# Design review: a minibinder against Agathobacter YqfC

The binder covered a patch of strands and loops on sporulation protein YqfC from Agathobacter, where hydrophobic side chains lay beside charged ones. Every structure and effect on binding described here was computed by a predictive model, not measured.

Target sequence: MKMQKVTDSFELPKDIVLGLPIVTAYGYNELTIENHKGILSFSDKAITVRAADSTIKISGSRLEIKEFTKDLIIIAGHLKGVIYEY

Starting binder, 81 residues: MELELELEALGAESENAEEVKKEIAKEVLKKFEKAKKKIKDDGEEAKKALQEFKVEALNEVFDLLQAKNVDGLKVKLKVKV

Co-folded model of the target and the binder:
């Protein structure tokens, strides 16, 4: 049985239709990334996350991946920057 | 050294969730046991091996979740030293 709702894009935002990454910062210590495509590299100073047509570099210190699902990554630590490379 | 792997379904469970949890645990534990030999040494080699294990394990999880089309399964992976 179909369990996934298919989104027909008449008025939907571009990022929902195209599956673009959504990055949300909560203060200086937590970052969420939605619509990720996995992880390219990981260290306590930098985490690189794959996205549809880009990569997202998170820089900081004491970085760790707090939660991981098919669609969501939560990164904790001391956040310094987020850089998109495409 | 201790591996913490938590698998939690968020919301309604898919019919494949329990099977996928078992497969995730199997593959992650297999990778952890292999990496443990490198991690037992201290220093930069052990730190690098731990980081590589985390990347490899989480990408295996991602591949399995994609292949089985599992939504809403939360995976937490932590290694205590």
């Amino acid at each position: 049985m179909k369990m996934q709702k298919v989104t027909d894009s008449f008025e939907l935002p571009k990022d929902i239709v195209l599956g673009l990454p959504i990055v949300t910062a909560y203060g200086y210590n937590e970052l969420t990334i939605e619509n990720h495509k996995g992880i390219l590299s990981f260290s306590d100073k930098a985490i690189t996350v794959r996205a549809a047509d880009s990569t997202i570099k998170i820089s900081g210190s004491r970085l760790e991946i707090k939660e991981f699902t098919k669609d969501l990554i939560i990164i904790a630590g001391h956040l310094k920057g987020v850089i998109y490379e495409y | 050294m201790e591996l913490e792997l938590e698998l939690e379904a968020l919301g309604a469970e898919s019919e494949n969730a329990e099977e996928v949890k078992k497969e995730i645990a199997k593959e992650v534990l297999k990778k952890f046991e292999k990496a443990k030999k490198k991690i037992k040494d201290d220093g930069e080699e052990a730190k690098k091996a731990l980081q590589e294990f985390k990347v490899e394990a989480l990408n295996e999880v991602f591949d399995l979740l994609q292949a089985k089309n599992v939504d809403g399964l939360k995976v937490k992976l932590k290694v205590k030293v």

The binder's second helix lay across target I39, F42 and F68. The following loop met target K70, and the second strand made a backbone hydrogen bond to target F68. Each design was made from the baseline, the best binder up to that point, and its mutations were carried forward only if it became the new baseline.

## 1. L58R/L73V

The L58R/L73V variant was predicted to bind less tightly than the baseline. L58, in the second helix, had contacted target I39, I65 and F68, while strand residue L73 only grazed the surface. The variant could not be placed reliably, perhaps because arginine brought a charge into a hydrophobic patch.

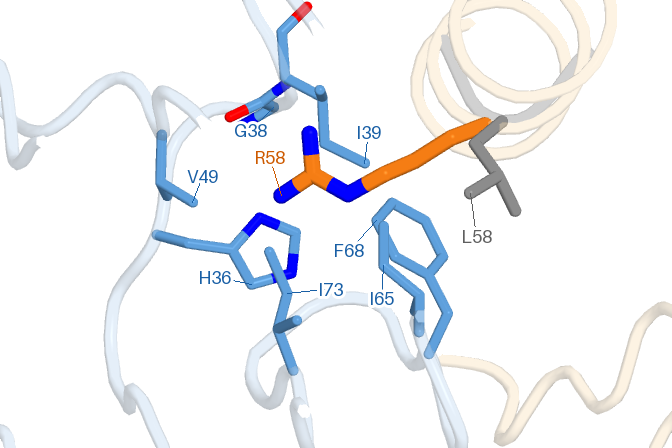
L58R overlaid on the earlier pose near target I39, I65 and F68, with the old side chain gray, the new one orange and target residues blue. Each close-up shows one of several predicted models, with close polar atoms joined by dashes; some don't hold up in repeat predictions, and the text doesn't count them.

## 2. K54M/F62Y

K54M/F62Y left the design a far stronger predicted binder, and it became the baseline. Both helix positions kept their target partners: F42 for residue 54, and H36, K37, G38 and F68 for residue 62. The pose shifted, bringing binder Q51 against target F42 and binder V55 against target L40, while binder Q66 hydrogen-bonded to the target K70 backbone. Uncharged methionine may suit an aromatic neighbour better than lysine, but neither mutation was tested alone.

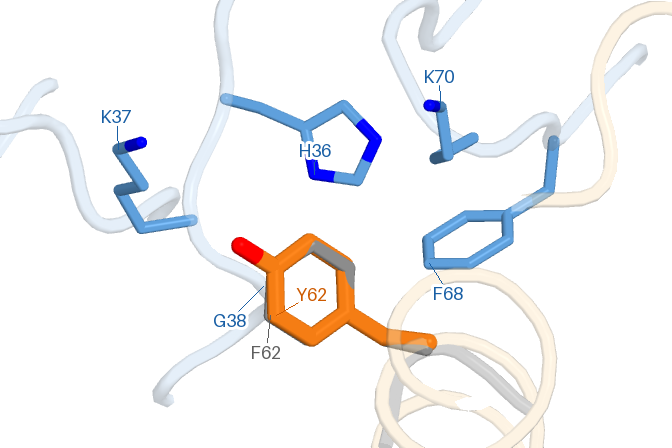
F62Y beside target H36, K37, G38 and F68.

## 3. S14E/L65D

S14E/L65D was modelled as strongly affinity-reducing. Position 14, in the first helix, had no lasting target contact either way. In the second helix, L65 had touched target T69 and K70, whereas aspartate reached only K70. Binder V61 also lost target F68, and binder Q66 its hydrogen bond. A nearby lysine apparently could not compensate for removing leucine's nonpolar surface.

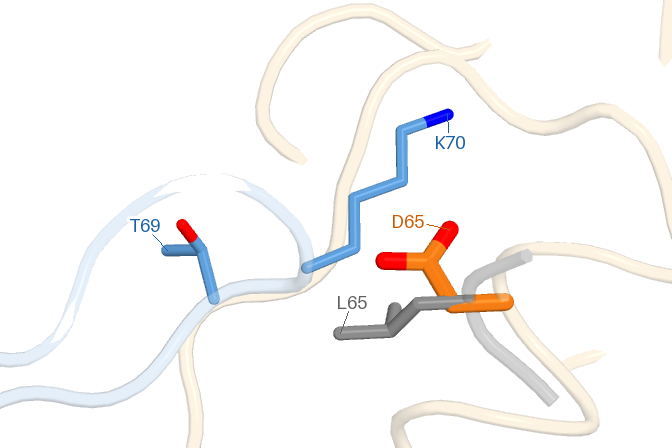
L65D beside target T69 and K70.

## 4. N59Y/V75L

The predicted consequence of N59Y/V75L was greatly weakened binding. Helix residue N59 had hydrogen-bonded to the target I39 backbone, and strand residue V75 had paired with target F68. No dependable pose emerged. Tyrosine probably could not reproduce asparagine's bond, and leucine may have crowded the strand pairing.

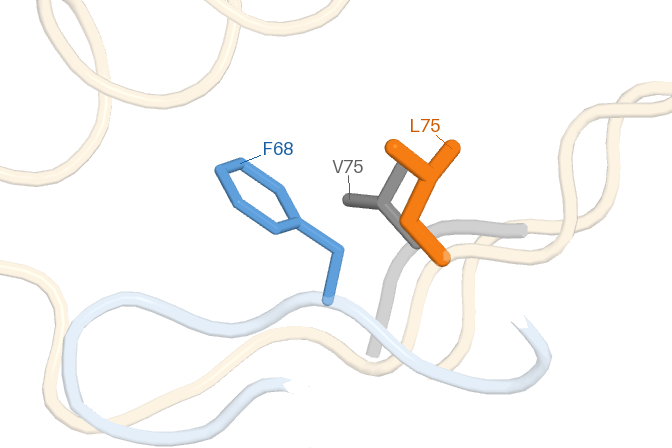
V75L beside target F68.

## 5. V55I/K76W

Variant V55I/K76W behaved in the model as a severely compromised binder. Helix residue V55 had nestled against target I39, L40, S41 and F42, while strand residue K76 was peripheral. The variant's placement was uncertain, and added bulk at either site could have been responsible.

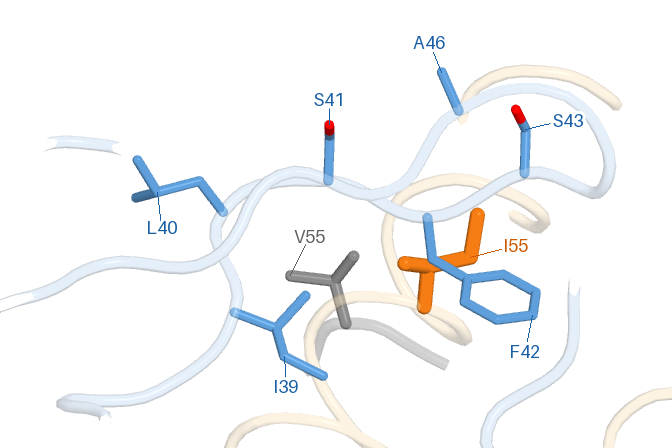
V55I overlaid on the earlier pose near target I39, L40, S41 and F42.

## 6. Y62F/D71S

The Y62F/D71S variant was predicted to bind about as tightly as the baseline, which was retained. Phenylalanine kept target H36, K37 and F68 but lost G38. Serine in the binder's loop gave up a salt bridge to target K70, but also removed a negative charge near target D71. Those effects may have cancelled, and the tyrosine hydroxyl appeared dispensable in this combination.

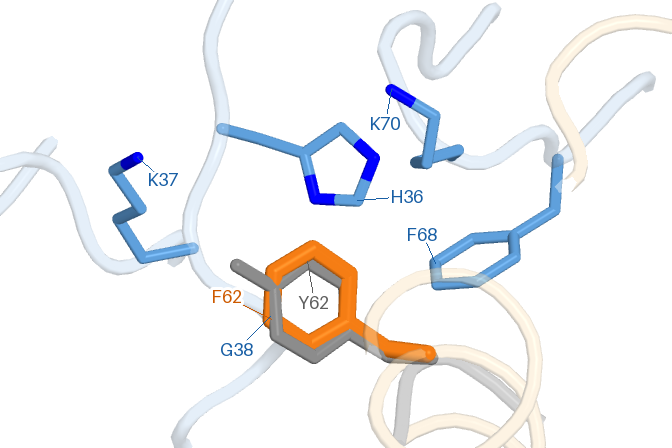
Y62F beside target H36, K37, G38 and F68.

## 7. V55L/L65M

V55L/L65M left the design a weaker predicted binder. Leucine at helix position 55 lost target F42, while methionine at 65 added target F68. Binder Q66 lost its hydrogen bond. Valine's compact shape may have mattered more than methionine's extra reach.

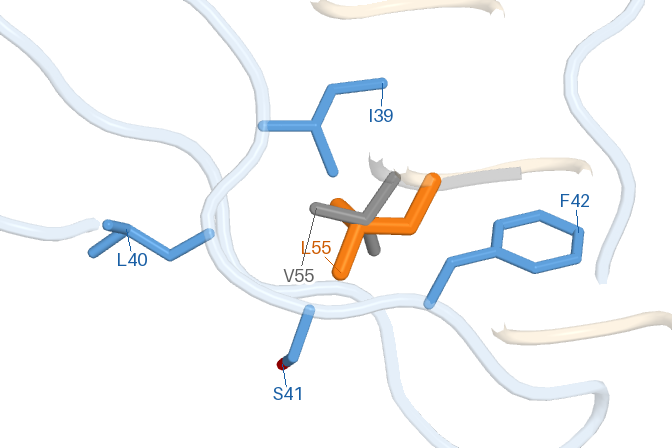
V55L beside target I39, L40, S41 and F42.

## 8. Q51L/M54W

Q51L/M54W was computed to be sharply affinity-reducing. Both helix residues had rested against target F42, with Q51 also touching target S43. The model found no convincing arrangement for the variant. Tryptophan may have been too large, or leucine a poor replacement for a polar side chain.

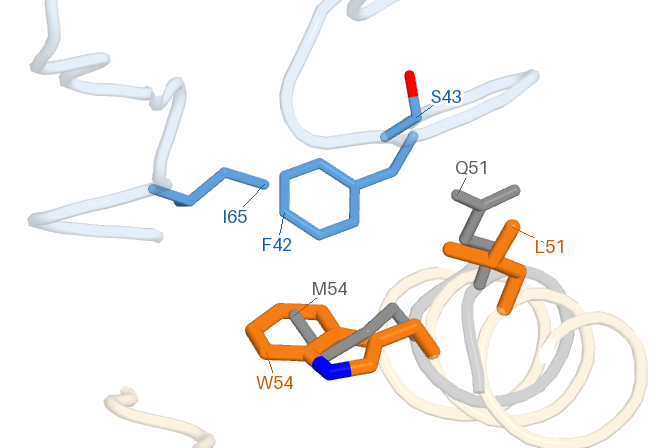
Q51L/M54W beside target F42, S43 and I65.

## 9. V55I/L73S

The expected consequence of V55I/L73S was much weaker binding. Strand residue L73 had only brushed target F68 and T69, and no reliable pose was available afterwards. Another loss involving V55I suggested little spare room at that helix position, although serine might also have destabilised the binder's fold.

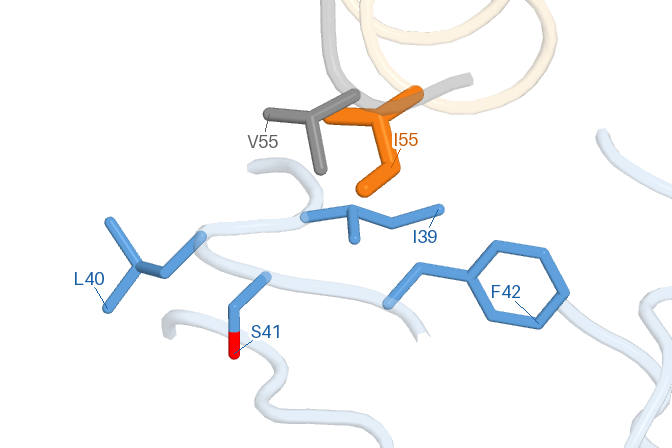
V55I beside target I39, L40, S41 and F42.

## 10. N69W/V70W

Variant N69W/V70W behaved as a far poorer binder in the prediction. Loop residue 69 lost its hydrogen bond to target K70, and residue 70 remained marginal. The same lysine also lost its hydrogen bond with binder Q66 and its salt bridge with binder D71. Adjacent tryptophans seemed to disrupt this polar network without replacing it.

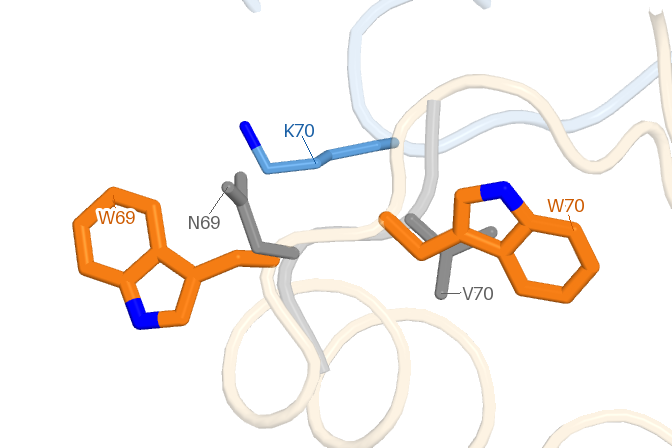
N69W/V70W beside target K70.

## 11. V55I/N59D

The V55I/N59D variant was predicted to bind far less tightly than the baseline. On the helix, I55 retained only target S41, and D59 lost the bond to the target I39 backbone. Aspartate lacks asparagine's hydrogen-bond donor, a plausible cause, but its effect could not be separated from that of V55I.

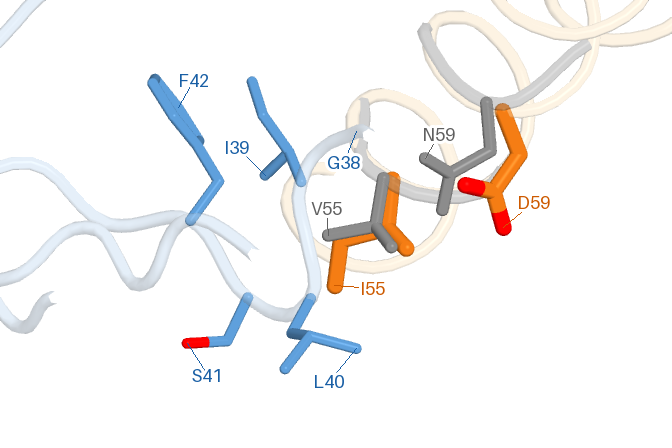
V55I/N59D beside target G38 through F42.

## 12. V70Q/D71Y

V70Q/D71Y left the binder weaker in the model. Loop position 70 still hardly reached the target, while tyrosine lay against target K70 in place of the salt bridge. Binder N69 lost its hydrogen bond to that lysine, and binder Q66 switched from its backbone to its side chain. Aromatic bulk may have disturbed the loop.

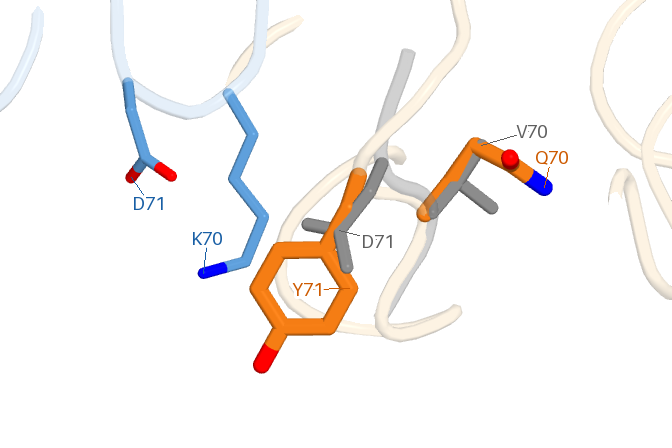
V70Q/D71Y beside target K70 and D71.

## 13. Q51H/L73H

Q51H/L73H was modelled as heavily affinity-reducing. Helix residue Q51 had met target F42 and S43, and strand residue L73 had sat at the interface's edge. With no trustworthy pose, contacts could not explain the loss. Every design replacing L73 had fared worse, hinting at a structural role.

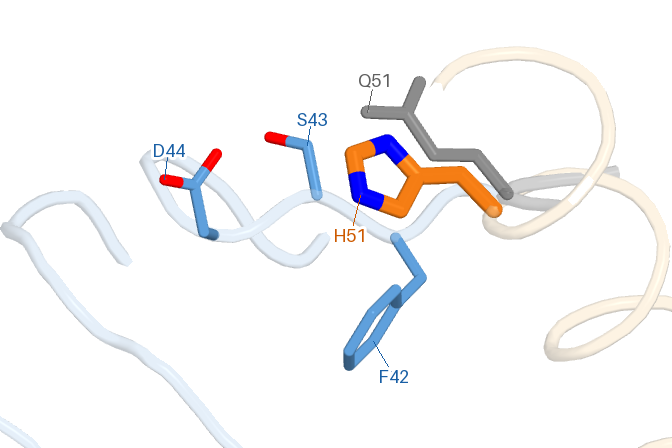
Q51H beside target F42, S43 and D44.

## 14. Q51D/Q66K

The predicted consequence of Q51D/Q66K was strengthened binding, and this design became the baseline. On the helix, D51 kept target F42 and S43, and binder K47 formed a salt bridge with target D44. Binder K66 still touched target K70, but lacked glutamine's hydrogen bond and approached the like-charged target K37. These mixed changes did not clearly explain the gain.

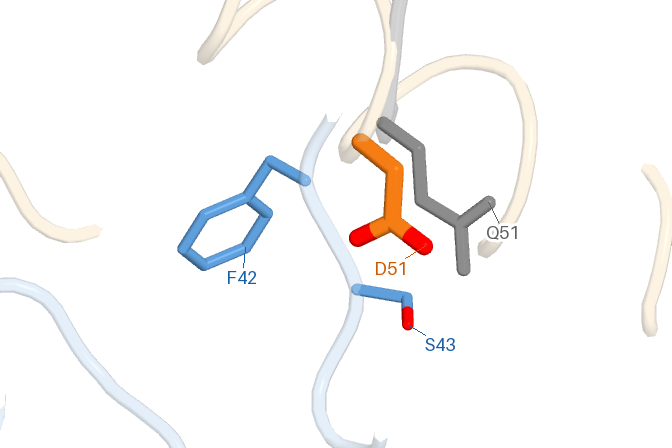
Q51D beside target F42 and S43.

## 15. L58M/L77M

Variant L58M/L77M behaved in the model as roughly equivalent to the baseline and was not adopted. Helix residue M58 added target I65 to I39 and F68, and strand residue M77 reached target F68. However, binder Y62 lost that ring, and binder K66 lost target K70. The flexible methionines seemed merely to redistribute contacts.

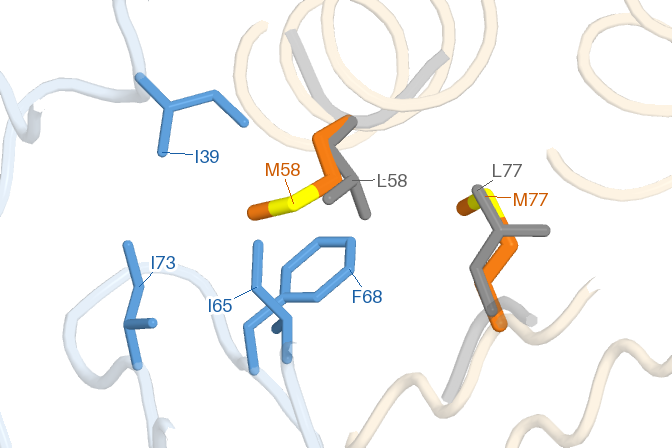
L58M/L77M beside target I39, I65 and F68.

## 16. D51L/L58K

The D51L/L58K variant was predicted to bind much less tightly than the baseline. On the helix, D51 had touched target F42 and S43, and L58 had covered target I39 and F68. The new pose was unresolved. Burying lysine was probably costly, as with arginine, although leucine at 51 had also appeared in an earlier large loss.

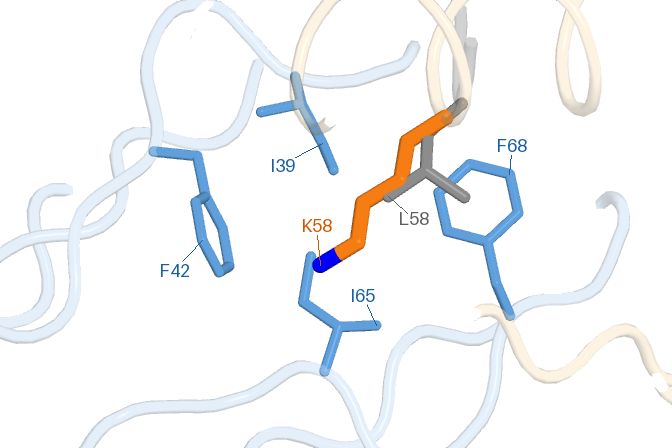
L58K beside target I39, F42, I65 and F68.

## 17. K47R/L58I

K47R/L58I left the design a stronger predicted binder, and it became the baseline. On the helix, R47 gave up the salt bridge to target D44, while I58 kept target I39 and F68. Binder K76 gained contact with target E67, and binder Y62 lost target F68. Isoleucine's branching may have fitted better, but the contacts did not establish a cause.

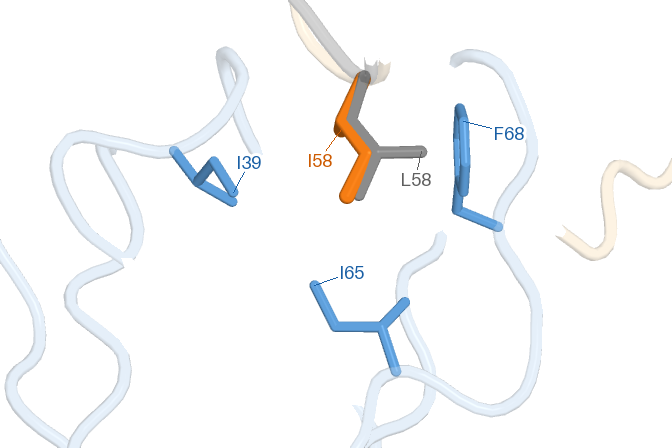
L58I beside target I39, I65 and F68.

## The resulting binder

Design 17 was the best overall, with far better predicted binding than the start. It carried K47R/Q51D/K54M/L58I/F62Y/Q66K, and its interface was modelled with confidence.

Final sequence: MELELELEALGAESENAEEVKKEIAKEVLKKFEKAKKKIKDDGEEARKALDEFMVEAINEVYDLLKAKNVDGLKVKLKVKV

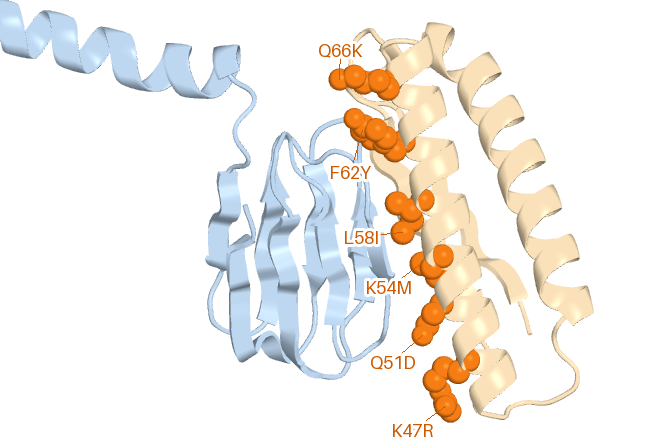
The final complex, with the target pale blue, the binder pale orange and side chains that differ from the start as orange spheres.

## What the target wants

The predictions favored a helix presenting moderately sized hydrophobic side chains to target I39, F42 and F68: methionine at binder position 54, valine at 55 and 61, and isoleucine, leucine or methionine at 58. Around these, they favored aspartate or glutamine at 51, tyrosine or phenylalanine at 62, and leucine at 65.

Polar contacts completed the favored interface. Binder N59 bonded to the target I39 backbone, binder V75 paired with the target F68 backbone, and binder N69 and D71 engaged target K70, though serine was tolerated at 71. Binder K74 and K78 formed salt bridges with target E67 and E64, respectively.

Because mutations came in pairs, individual preferences remained inferences. On that evidence, the predictions favored keeping L73 and N59, and avoiding larger residues at 55 or 75, positive charge at 58, aspartate at 65, leucine or histidine at 51, tryptophan at 54, and bulky aromatics in the loop facing target K70.